# Refining an antibody against a Tail Collar domain protein

Our target was a bacterial Tail Collar domain protein: MSSDPYIGEIQLFAFDYPPKGWKQCRGQLISIIDNQALYALLGNRYGGNGNTNFALPNLEGAEPLPQMKYYIAVTGIFPPTN

Our starting binder was an antibody Fv: VH: QVQLQESGPGLVKPSETLSLTCTVSGGSIIGPNYLLGWIRQPPGKGLEWIGSILRPTLFIYNPSLKSRVTISVDTSKNQFSLKMNSMTAADTAVYYCARQDDYDDELEYLRHLFSFEYWGQGTLVTVSS VL: QSALTQPPSVSGAPGQRVAISCTGSSANIRLGFIVHWYQQLPRTAPKLLIYGNSNRASGVPDRFSGSQSGTSASLVITGLQPEDEADYFCQSIQNENLVQVFGTGTKVTVL

In silico complex, binder last:
């Protein structure tokens, strides 16, 4: 991918630190007010209280190798729908 | 068929608070996928977005108005409301409530994201000394 | 906040093609960004015309089309009809804060 990801894009990386603008897909709750664009796309699809937080997908254990991790872009551009 | 109707006073004195209510019929404002908004249009001018509710919990406001605007929802009455403090003559405008349709299909929801598909008729609010 | 800039007016004879541009900064309109278009007939509420850059709303004739490229979007009316005389507004959002922005508006005049 280029340096301009789509918000909500999921990538598999060979390392266990999140790149700038990405969060690991661990099913964790994150703040709605701090992640408004991602919330607009995901809502509470993966969980959360729907008031102050929402959940990211949980992809732990779905990686091809233990050293690899899935990450979701929390900043970027809105993906096209056409 | 979804319909929206604004209600509230047509005349507001300077420095007072405007309070408008939008009643939604033919559609619910309860659910995970909706956008509700308030937009105004000064006579002879363009559209100015005031604020929106995206999904049940995210309230977003025009930064130039944010300090004096509150939007709220009363799900039991299928209504949402606008309060705007410290009104001045510059706030004289037609005020519209509007909403996105409630889509079950995630792709259709995303295609319409932030669109205002249904509009009320609008209500003129005059701020007069 | 950056405005979405539209020409104040465009005109055409019946049957002709007119195009309305909607231009913003790179933060407002970019490749893959969402743009909606509204038609406002005199003394009426706006009506959604095009959503998600290029999809026609229900009941909108196929002579209306929308497109988006870079920081610009375009609404095209082919086969211009007298009833198309109205004001047209684009709408988009700012990515970082979801602030919704309407364009400055374009009056279409049918000659």
């Amino acid at each position: 991918m280029s340096s301009d990801p789509y918000i909500g894009e999921i990538q598999l990386f060979a390392f266990d630190y999140p790149p700038k603008g990405w969060k690991q897909c661990r099913g964790q709750l994150i703040s709605i007010i701090d992640n408004q664009a991602l919330y607009a796309l995901l809502g509470n699809r993966y969980g959360g209280n729907g008031n102050t937080n929402f959940a990211l997908p949980n992809l732990e254990g779905a990686e091809p190798l233990p050293q690899m991790k899935y990450y979701i872009a929390v900043t970027g551009i809105f993906p096209p729908t056409n | 068929q979804v319909q929206l109707q604004e209600s509230g006073p047509g005349l507001v004195k300077p420095s007072e608070t405007l309070s408008l209510t939008c009643t939604v019929s033919g559609g619910s404002i309860i659910g995970p996928n909706y956008l509700l908004g308030w937009i105004r249009q000064p006579p002879g001018k363009g559209l100015e977005w005031i604020g929106s509710i995206l999904r049940p919990t995210l309230f977003i406001y025009n930064p130039s108005l944010k300090s004096r605007v509150t939007i709220s929802v009363d799900t039991s009455k299928n209504q949402f409301s606008l309060k705007m403090n410290s009104m001045t003559a510059a706030d004289t405008a037609v005020y519209y409530c509007a909403r996105q349709d409630d889509y079950d299909d995630e792709l259709e929801y995303l295609r319409h994201l932030f669109s205002f598909e249904y509009w009320g008729q609008g209500t003129l609010v005059t701020v007069s000394s | 906040q950056s405005a979405l800039t539209q020409p104040p007016s465009v005109s055409g004879a019946p049957g002709q093609r007119v195009a309305i541009s909607c231009t913003g900064s790179s933060a407002n309109i970019r490749l893959g960004f969402i743009v909606h278009w509204y038609q406002q007939l005199p003394r009426t509420a706006p009506k959604l015309l095009i959503y998600g850059n290029s999809n026609r709303a229900s009941g909108v004739p196929d002579r209306f089309s929308g497109s988006q490229s870079g920081t610009s979007a375009s609404l095209v009316i082919t086969g211009l009809q007298p009833e198309d005389e109205a004001d047209y507004f684009c709408q988009s959002i700012q990515n970082e804060n979801l602030v919704q922005v309407f364009g400055t508006g374009t009056k279409v005049t049918v000659l």

The site combined a helical face, including Q36, A37, Y39 and A40, with loops carrying R45, G50, N51 and the stretch from T75 to N82. I'll label the antibody's heavy and light chain residues HC and LC; unlabelled residues belong to the target. Numbering is sequential along each chain.

A script made each mutant from the template, meaning the best design so far. All structures and outcomes were computed, and none was tested by experiment.

## HC L58S and LC F33I/G52L

This mutant was predicted to destabilize the complex. HC L58 had rested against I32, Q36 and Y39, a surface serine would cover poorly, while LC F33 and LC G52 had grazed F78 and N82, respectively. No reliable structure emerged, so the cause stayed unresolved.

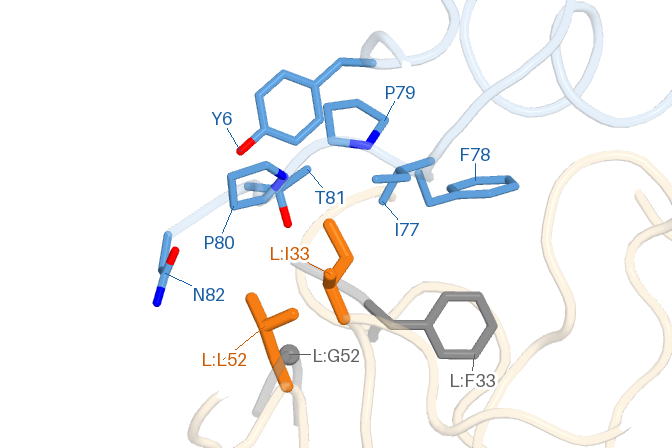
LC F33I/G52L with target Y6 and I77 through N82; old side chains are gray, new ones orange and target residues blue. Each close-up shows one of several predicted models, with close polar atoms joined by dashes; the text follows the consensus of the predictions, so the two can differ.

## HC L110Y and LC F33Y/N95L

Here too, the prediction was destabilization. HC L110 had touched L41, and LC N95 had hydrogen-bonded to the G76 backbone. Leucine's side chain cannot make that bond, a plausible cost, although the mutant's placement was uncertain.

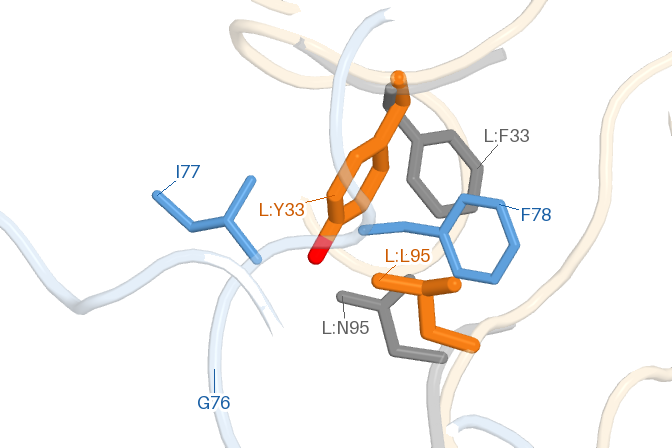
LC F33Y/N95L beside G76, I77 and F78.

## LC I93K

Predicted stability hardly moved, and the template stayed. Lysine lay against F78 as isoleucine had, presumably using its hydrocarbon stem. Elsewhere, new hydrogen bonds to Y39 and T81 may have offset lost contacts, including those of LC L98 with A37 and F78.

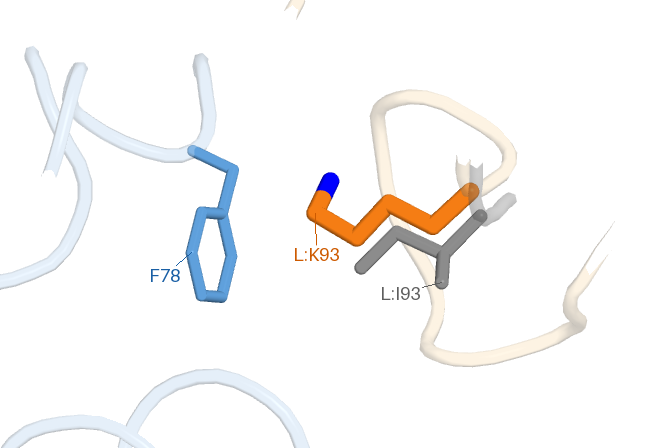
LC I93K beside F78.

## HC T57S and LC L31A/Q100I

These substitutions left predicted stability about level and were not kept. HC S57 retained threonine's hydroxyl and its hydrogen bonds to Y39 and the G50 backbone. LC L31 had only brushed I77, and neither new LC residue consistently reached the target.

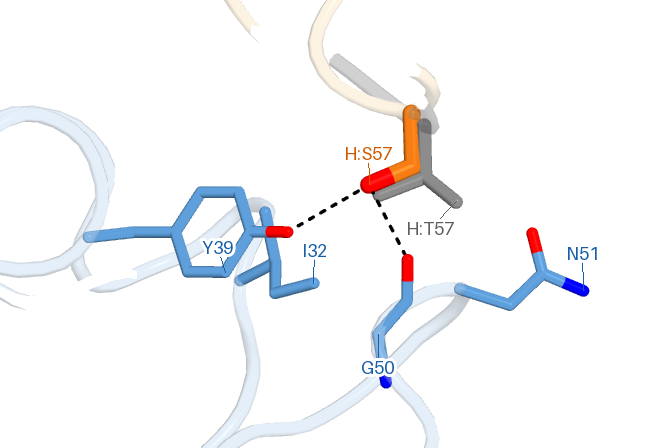
HC T57S among I32, Y39, G50 and N51.

## HC T57A/F114E and LC L98M

The combination was predicted to destabilize the complex, and its geometry was unreliable. Alanine removed the HC T57 hydroxyl, glutamate put a charge where HC F114 had met nonpolar A40 and F78, and methionine replaced LC L98 against Q36, A37 and F78. Any could have contributed.

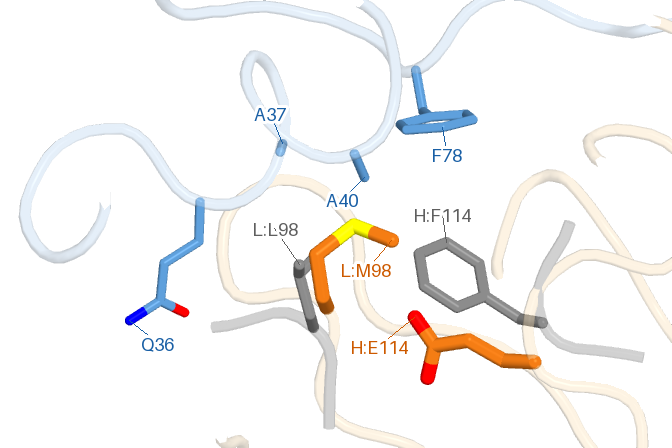
LC L98M and HC F114E with Q36, A37, A40 and F78.

## HC E106D and LC F33E/E96N

This mutant was predicted to stabilize the complex and became the template. The shorter HC D106 kept the salt bridge to R45. LC E33 leaned on I77, whereas phenylalanine had grazed F78. LC N96, unlike the glutamate before it, touched T75 and hydrogen-bonded to the G76 backbone.

HC L110 also gained P79 and T81, while HC F114 lost F78 and LC S54 lost N82. A better overall fit to this loop may explain the gain, but no substitution was isolated.

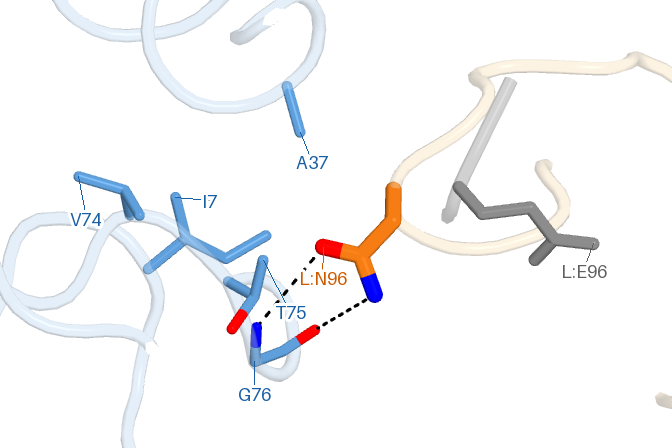
LC E96N with I7, A37, V74, T75 and G76.

## HC Q100R

Stabilization was predicted for this single substitution, which was carried forward. Neither glutamine nor arginine made lasting contact with the target, so the contacts offered no explanation.

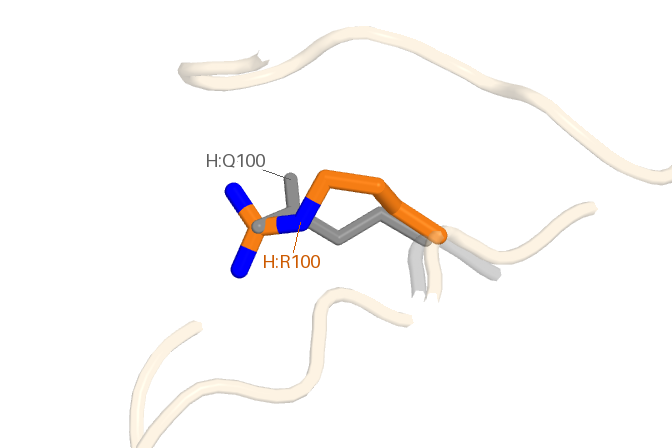
HC Q100R, with no target residue close enough to show.

## HC L107Y/R111S/L113Q

Together these were predicted to destabilize the complex severely, leaving no trustworthy arrangement. HC L107 and HC R111 had contacted T81, the arginine also bonding to its backbone, and HC L113 had covered F78. Changing all three probably undermined the hold on that loop.

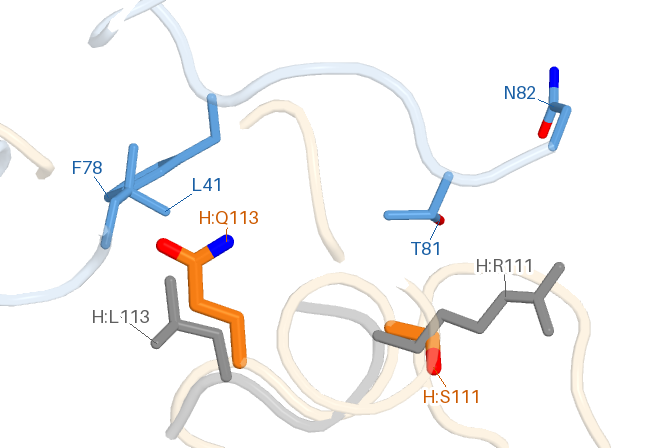
HC L113Q/R111S, overlaid on the earlier pose, with L41, F78, T81 and N82.

## LC L98Y

One substitution sufficed for a large predicted destabilization. Leucine had nestled among Q36, A37 and F78, bridging helix and loop. Tyrosine may have been too bulky for that junction, though no dependable structure showed it.

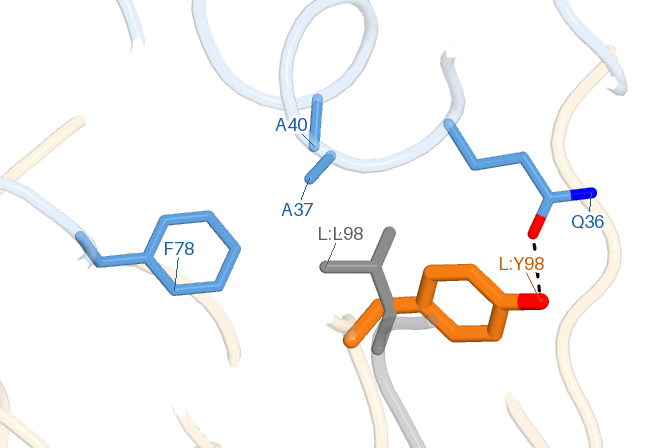
LC L98Y among Q36, A37, A40 and F78.

## HC D106E/R111Q and LC E33Y

The computed complex was strongly destabilized, and its contacts were uncertain. HC E106 had already paired with R45 in the starting design. Suspicion therefore fell more on replacing HC R111, bonded to T81, or LC E33, which had touched I77.

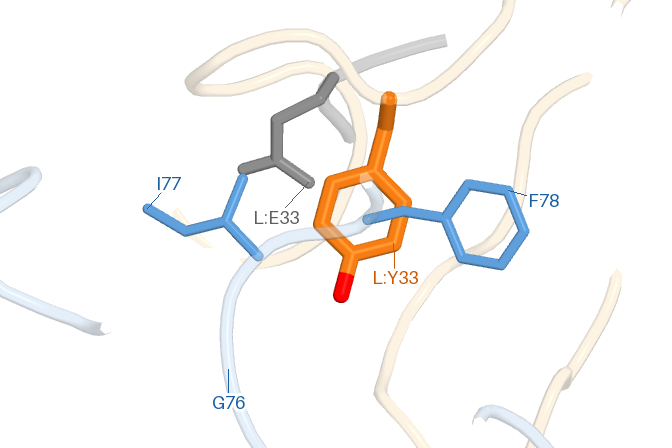
LC E33Y beside G76, I77 and F78.

## HC L58K/R111K and LC I34Y

Another steep destabilization was predicted, with no credible placement. A charge replaced HC L58 against Q36 and Y39, lysine offered fewer hydrogen-bond donors than HC R111 at T81, and a larger ring replaced LC I34 against F78. Their effects could not be separated.

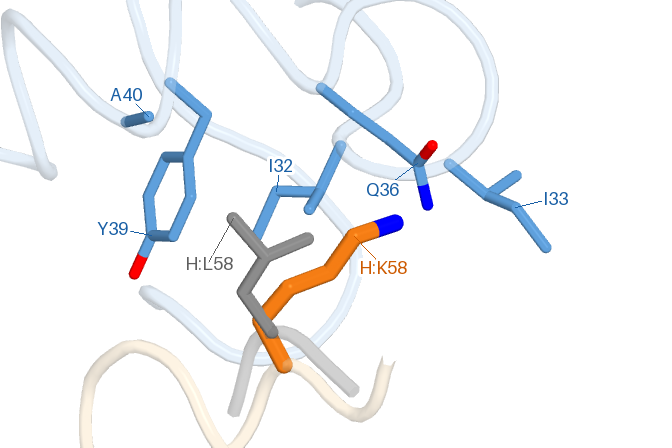
HC L58K, overlaid on the earlier pose, with I32, I33, Q36, Y39 and A40.

## HC T57S/L58F/D106S

This mutant was predicted to destabilize the complex. HC F58 reached I32 as well as Q36 and Y39, but HC S57 lost the hydrogen bonds that serine had preserved earlier. HC S106 traded the R45 salt bridge for a hydrogen bond, and LC N96 released T75 and G76. Those losses apparently outweighed the added packing.

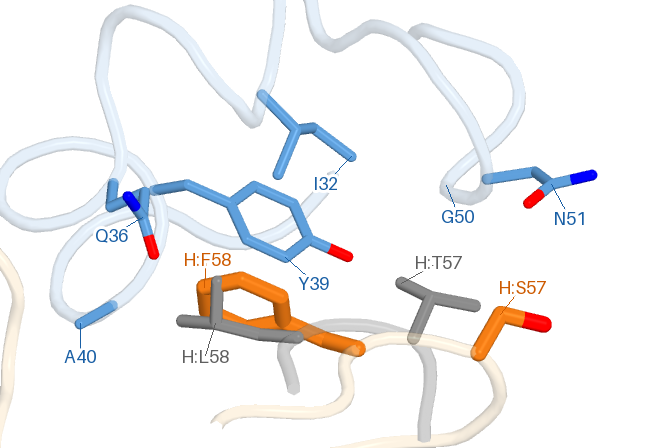
HC L58F/T57S with I32, Q36, Y39, A40, G50 and N51.

## HC F59Y

The prediction was essentially neutral, so the template kept phenylalanine. Either ring merely skimmed Q36, and the added hydroxyl found no target partner.

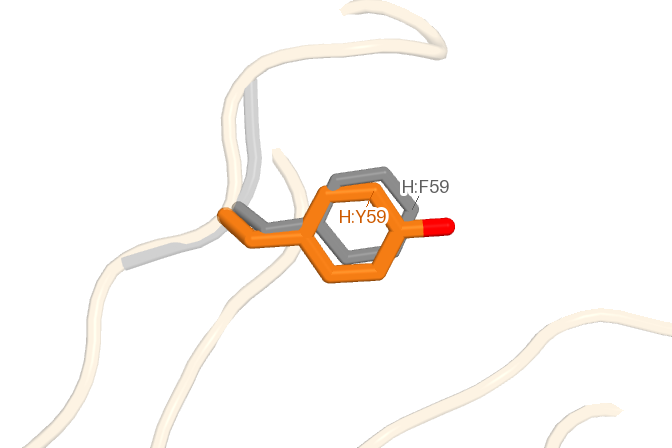
HC F59Y, with no target residue within drawing range.

## HC Y34S/P56G

The pair was predicted to stabilize the complex and entered the template. Neither position steadily touched the target, before or after. Nearby, HC L58 regained I32 and HC R55 no longer sat close to the similarly charged R45, although HC T57 lost G50. Replacing rigid proline with glycine may have let CDR-H2 settle, but HC Y34S could also have mattered.

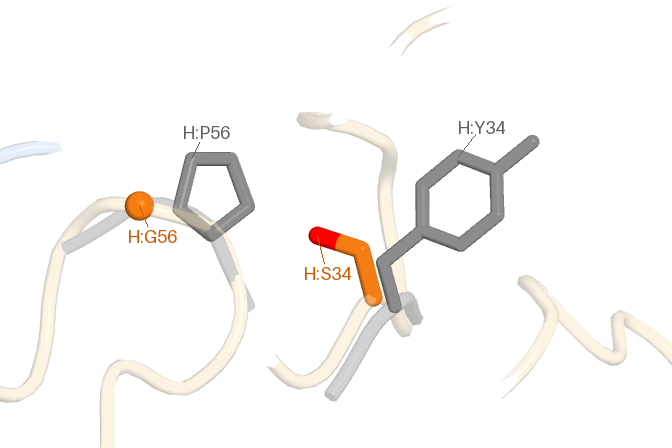
HC Y34S/P56G, with no target residue near enough to appear.

## HC Y109W and LC L98K

These were predicted to destabilize the complex sharply, and the binding mode was unresolved. HC Y109 had hydrogen-bonded to the A40 backbone, and tryptophan lacks its hydroxyl. Lysine brought a charge to the largely nonpolar seat of LC L98. Either change could have been costly.

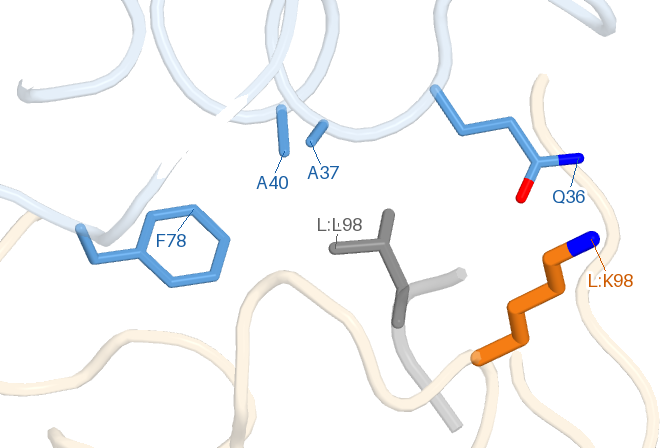
LC L98K, overlaid on the earlier pose, with Q36, A37, A40 and F78.

## HC F59Y on the newer template

Again, predicted stability was about unchanged, and the substitution was dropped. This time neither ring maintained any target contact.

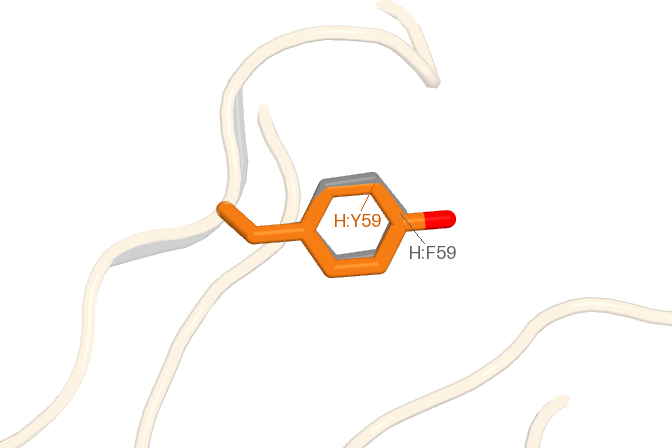
HC F59Y, with no target residue close enough to draw.

## HC L35Y/F114L/E117D

Predicted to stabilize the complex, this mutant became the template. HC F114 had only brushed A40, and none of the new residues steadily met the target, suggesting an indirect effect. HC R55 gained a hydrogen bond to the L41 backbone, LC I93 reached F78, and LC N96 exchanged its T75 contact for a backbone-to-backbone bond with A37.

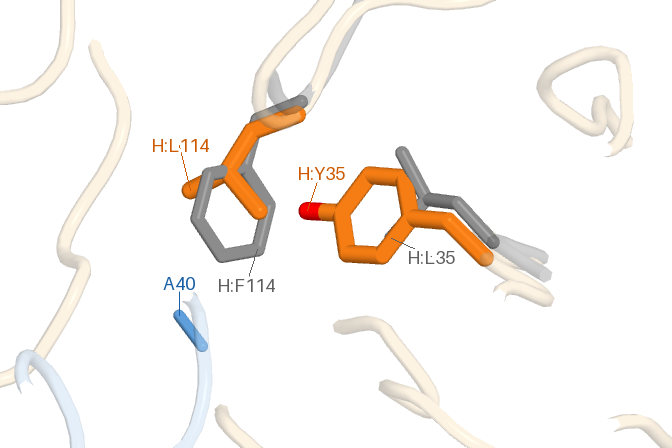
HC F114L/L35Y with A40.

## HC T57H/D106G and LC L98T

A large destabilization was predicted. HC H57 kept the Y39 bond and added contacts with G50 and N51, but HC G106 abandoned R45. LC T98 hydrogen-bonded to Q36 while giving up A37, A40 and F78, and HC R111 lost its T81 bond. The new contacts seemingly could not repay those losses.

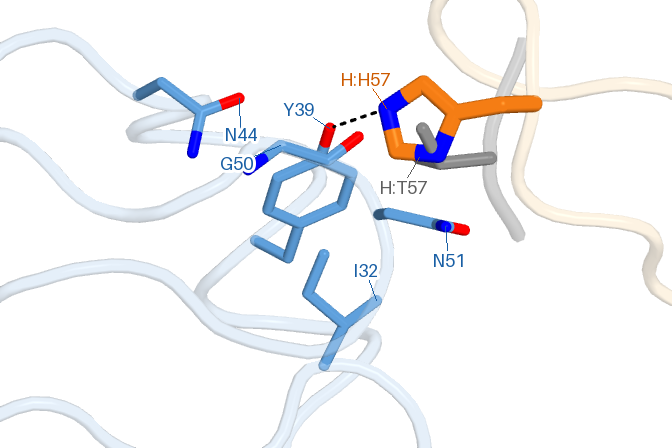
HC T57H among I32, Y39, N44, G50 and N51.

## The resulting design

The best design carried HC Y34S/L35Y/P56G/Q100R/E106D/F114L/E117D and LC F33E/E96N. Its confidently modelled complex was predicted to be far more stable than the starting one.

Here is its sequence: VH: QVQLQESGPGLVKPSETLSLTCTVSGGSIIGPNSYLGWIRQPPGKGLEWIGSILRGTLFIYNPSLKSRVTISVDTSKNQFSLKMNSMTAADTAVYYCARRDDYDDDLEYLRHLLSFDYWGQGTLVTVSS VL: QSALTQPPSVSGAPGQRVAISCTGSSANIRLGEIVHWYQQLPRTAPKLLIYGNSNRASGVPDRFSGSQSGTSASLVITGLQPEDEADYFCQSIQNNNLVQVFGTGTKVTVL

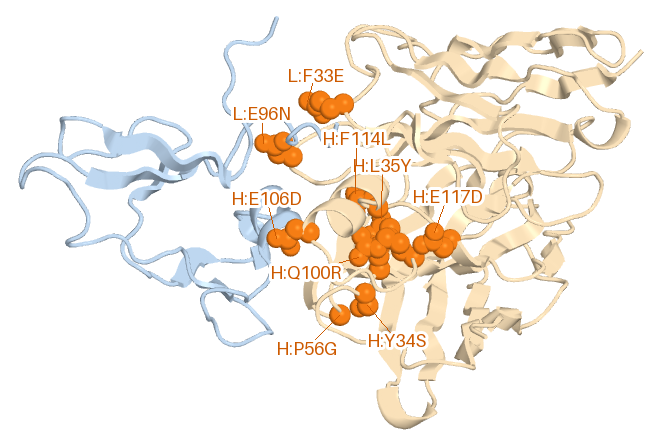
The whole final complex, with the target pale blue, the binder pale orange and substituted side chains as orange spheres.

## What this target wants from a binder

The predictions favored aliphatic side chains on the helical face and around F78. The clearest case was LC L98, where tyrosine alone was very costly and every other replacement appeared in a destabilized mutant. HC L58 covered I32, Q36 and Y39, while HC L113, LC I34 and LC I93 surrounded F78.

Around that packing, they favored an acid at HC 106 facing R45, a hydrogen-bonding side chain at HC 57 facing Y39, and bonds to the target backbone from HC R55, HC Y109, HC R111 and LC N96. These preferences were less certain, resting on modelled contacts and grouped substitutions.

Several predicted gains came from positions without steady target contact, so those deserve exploration. At the interface itself, the predictions argued against putting bulky, polar or charged residues at LC 98, making HC 58 polar, replacing HC R111, or surrendering the salt bridge to R45.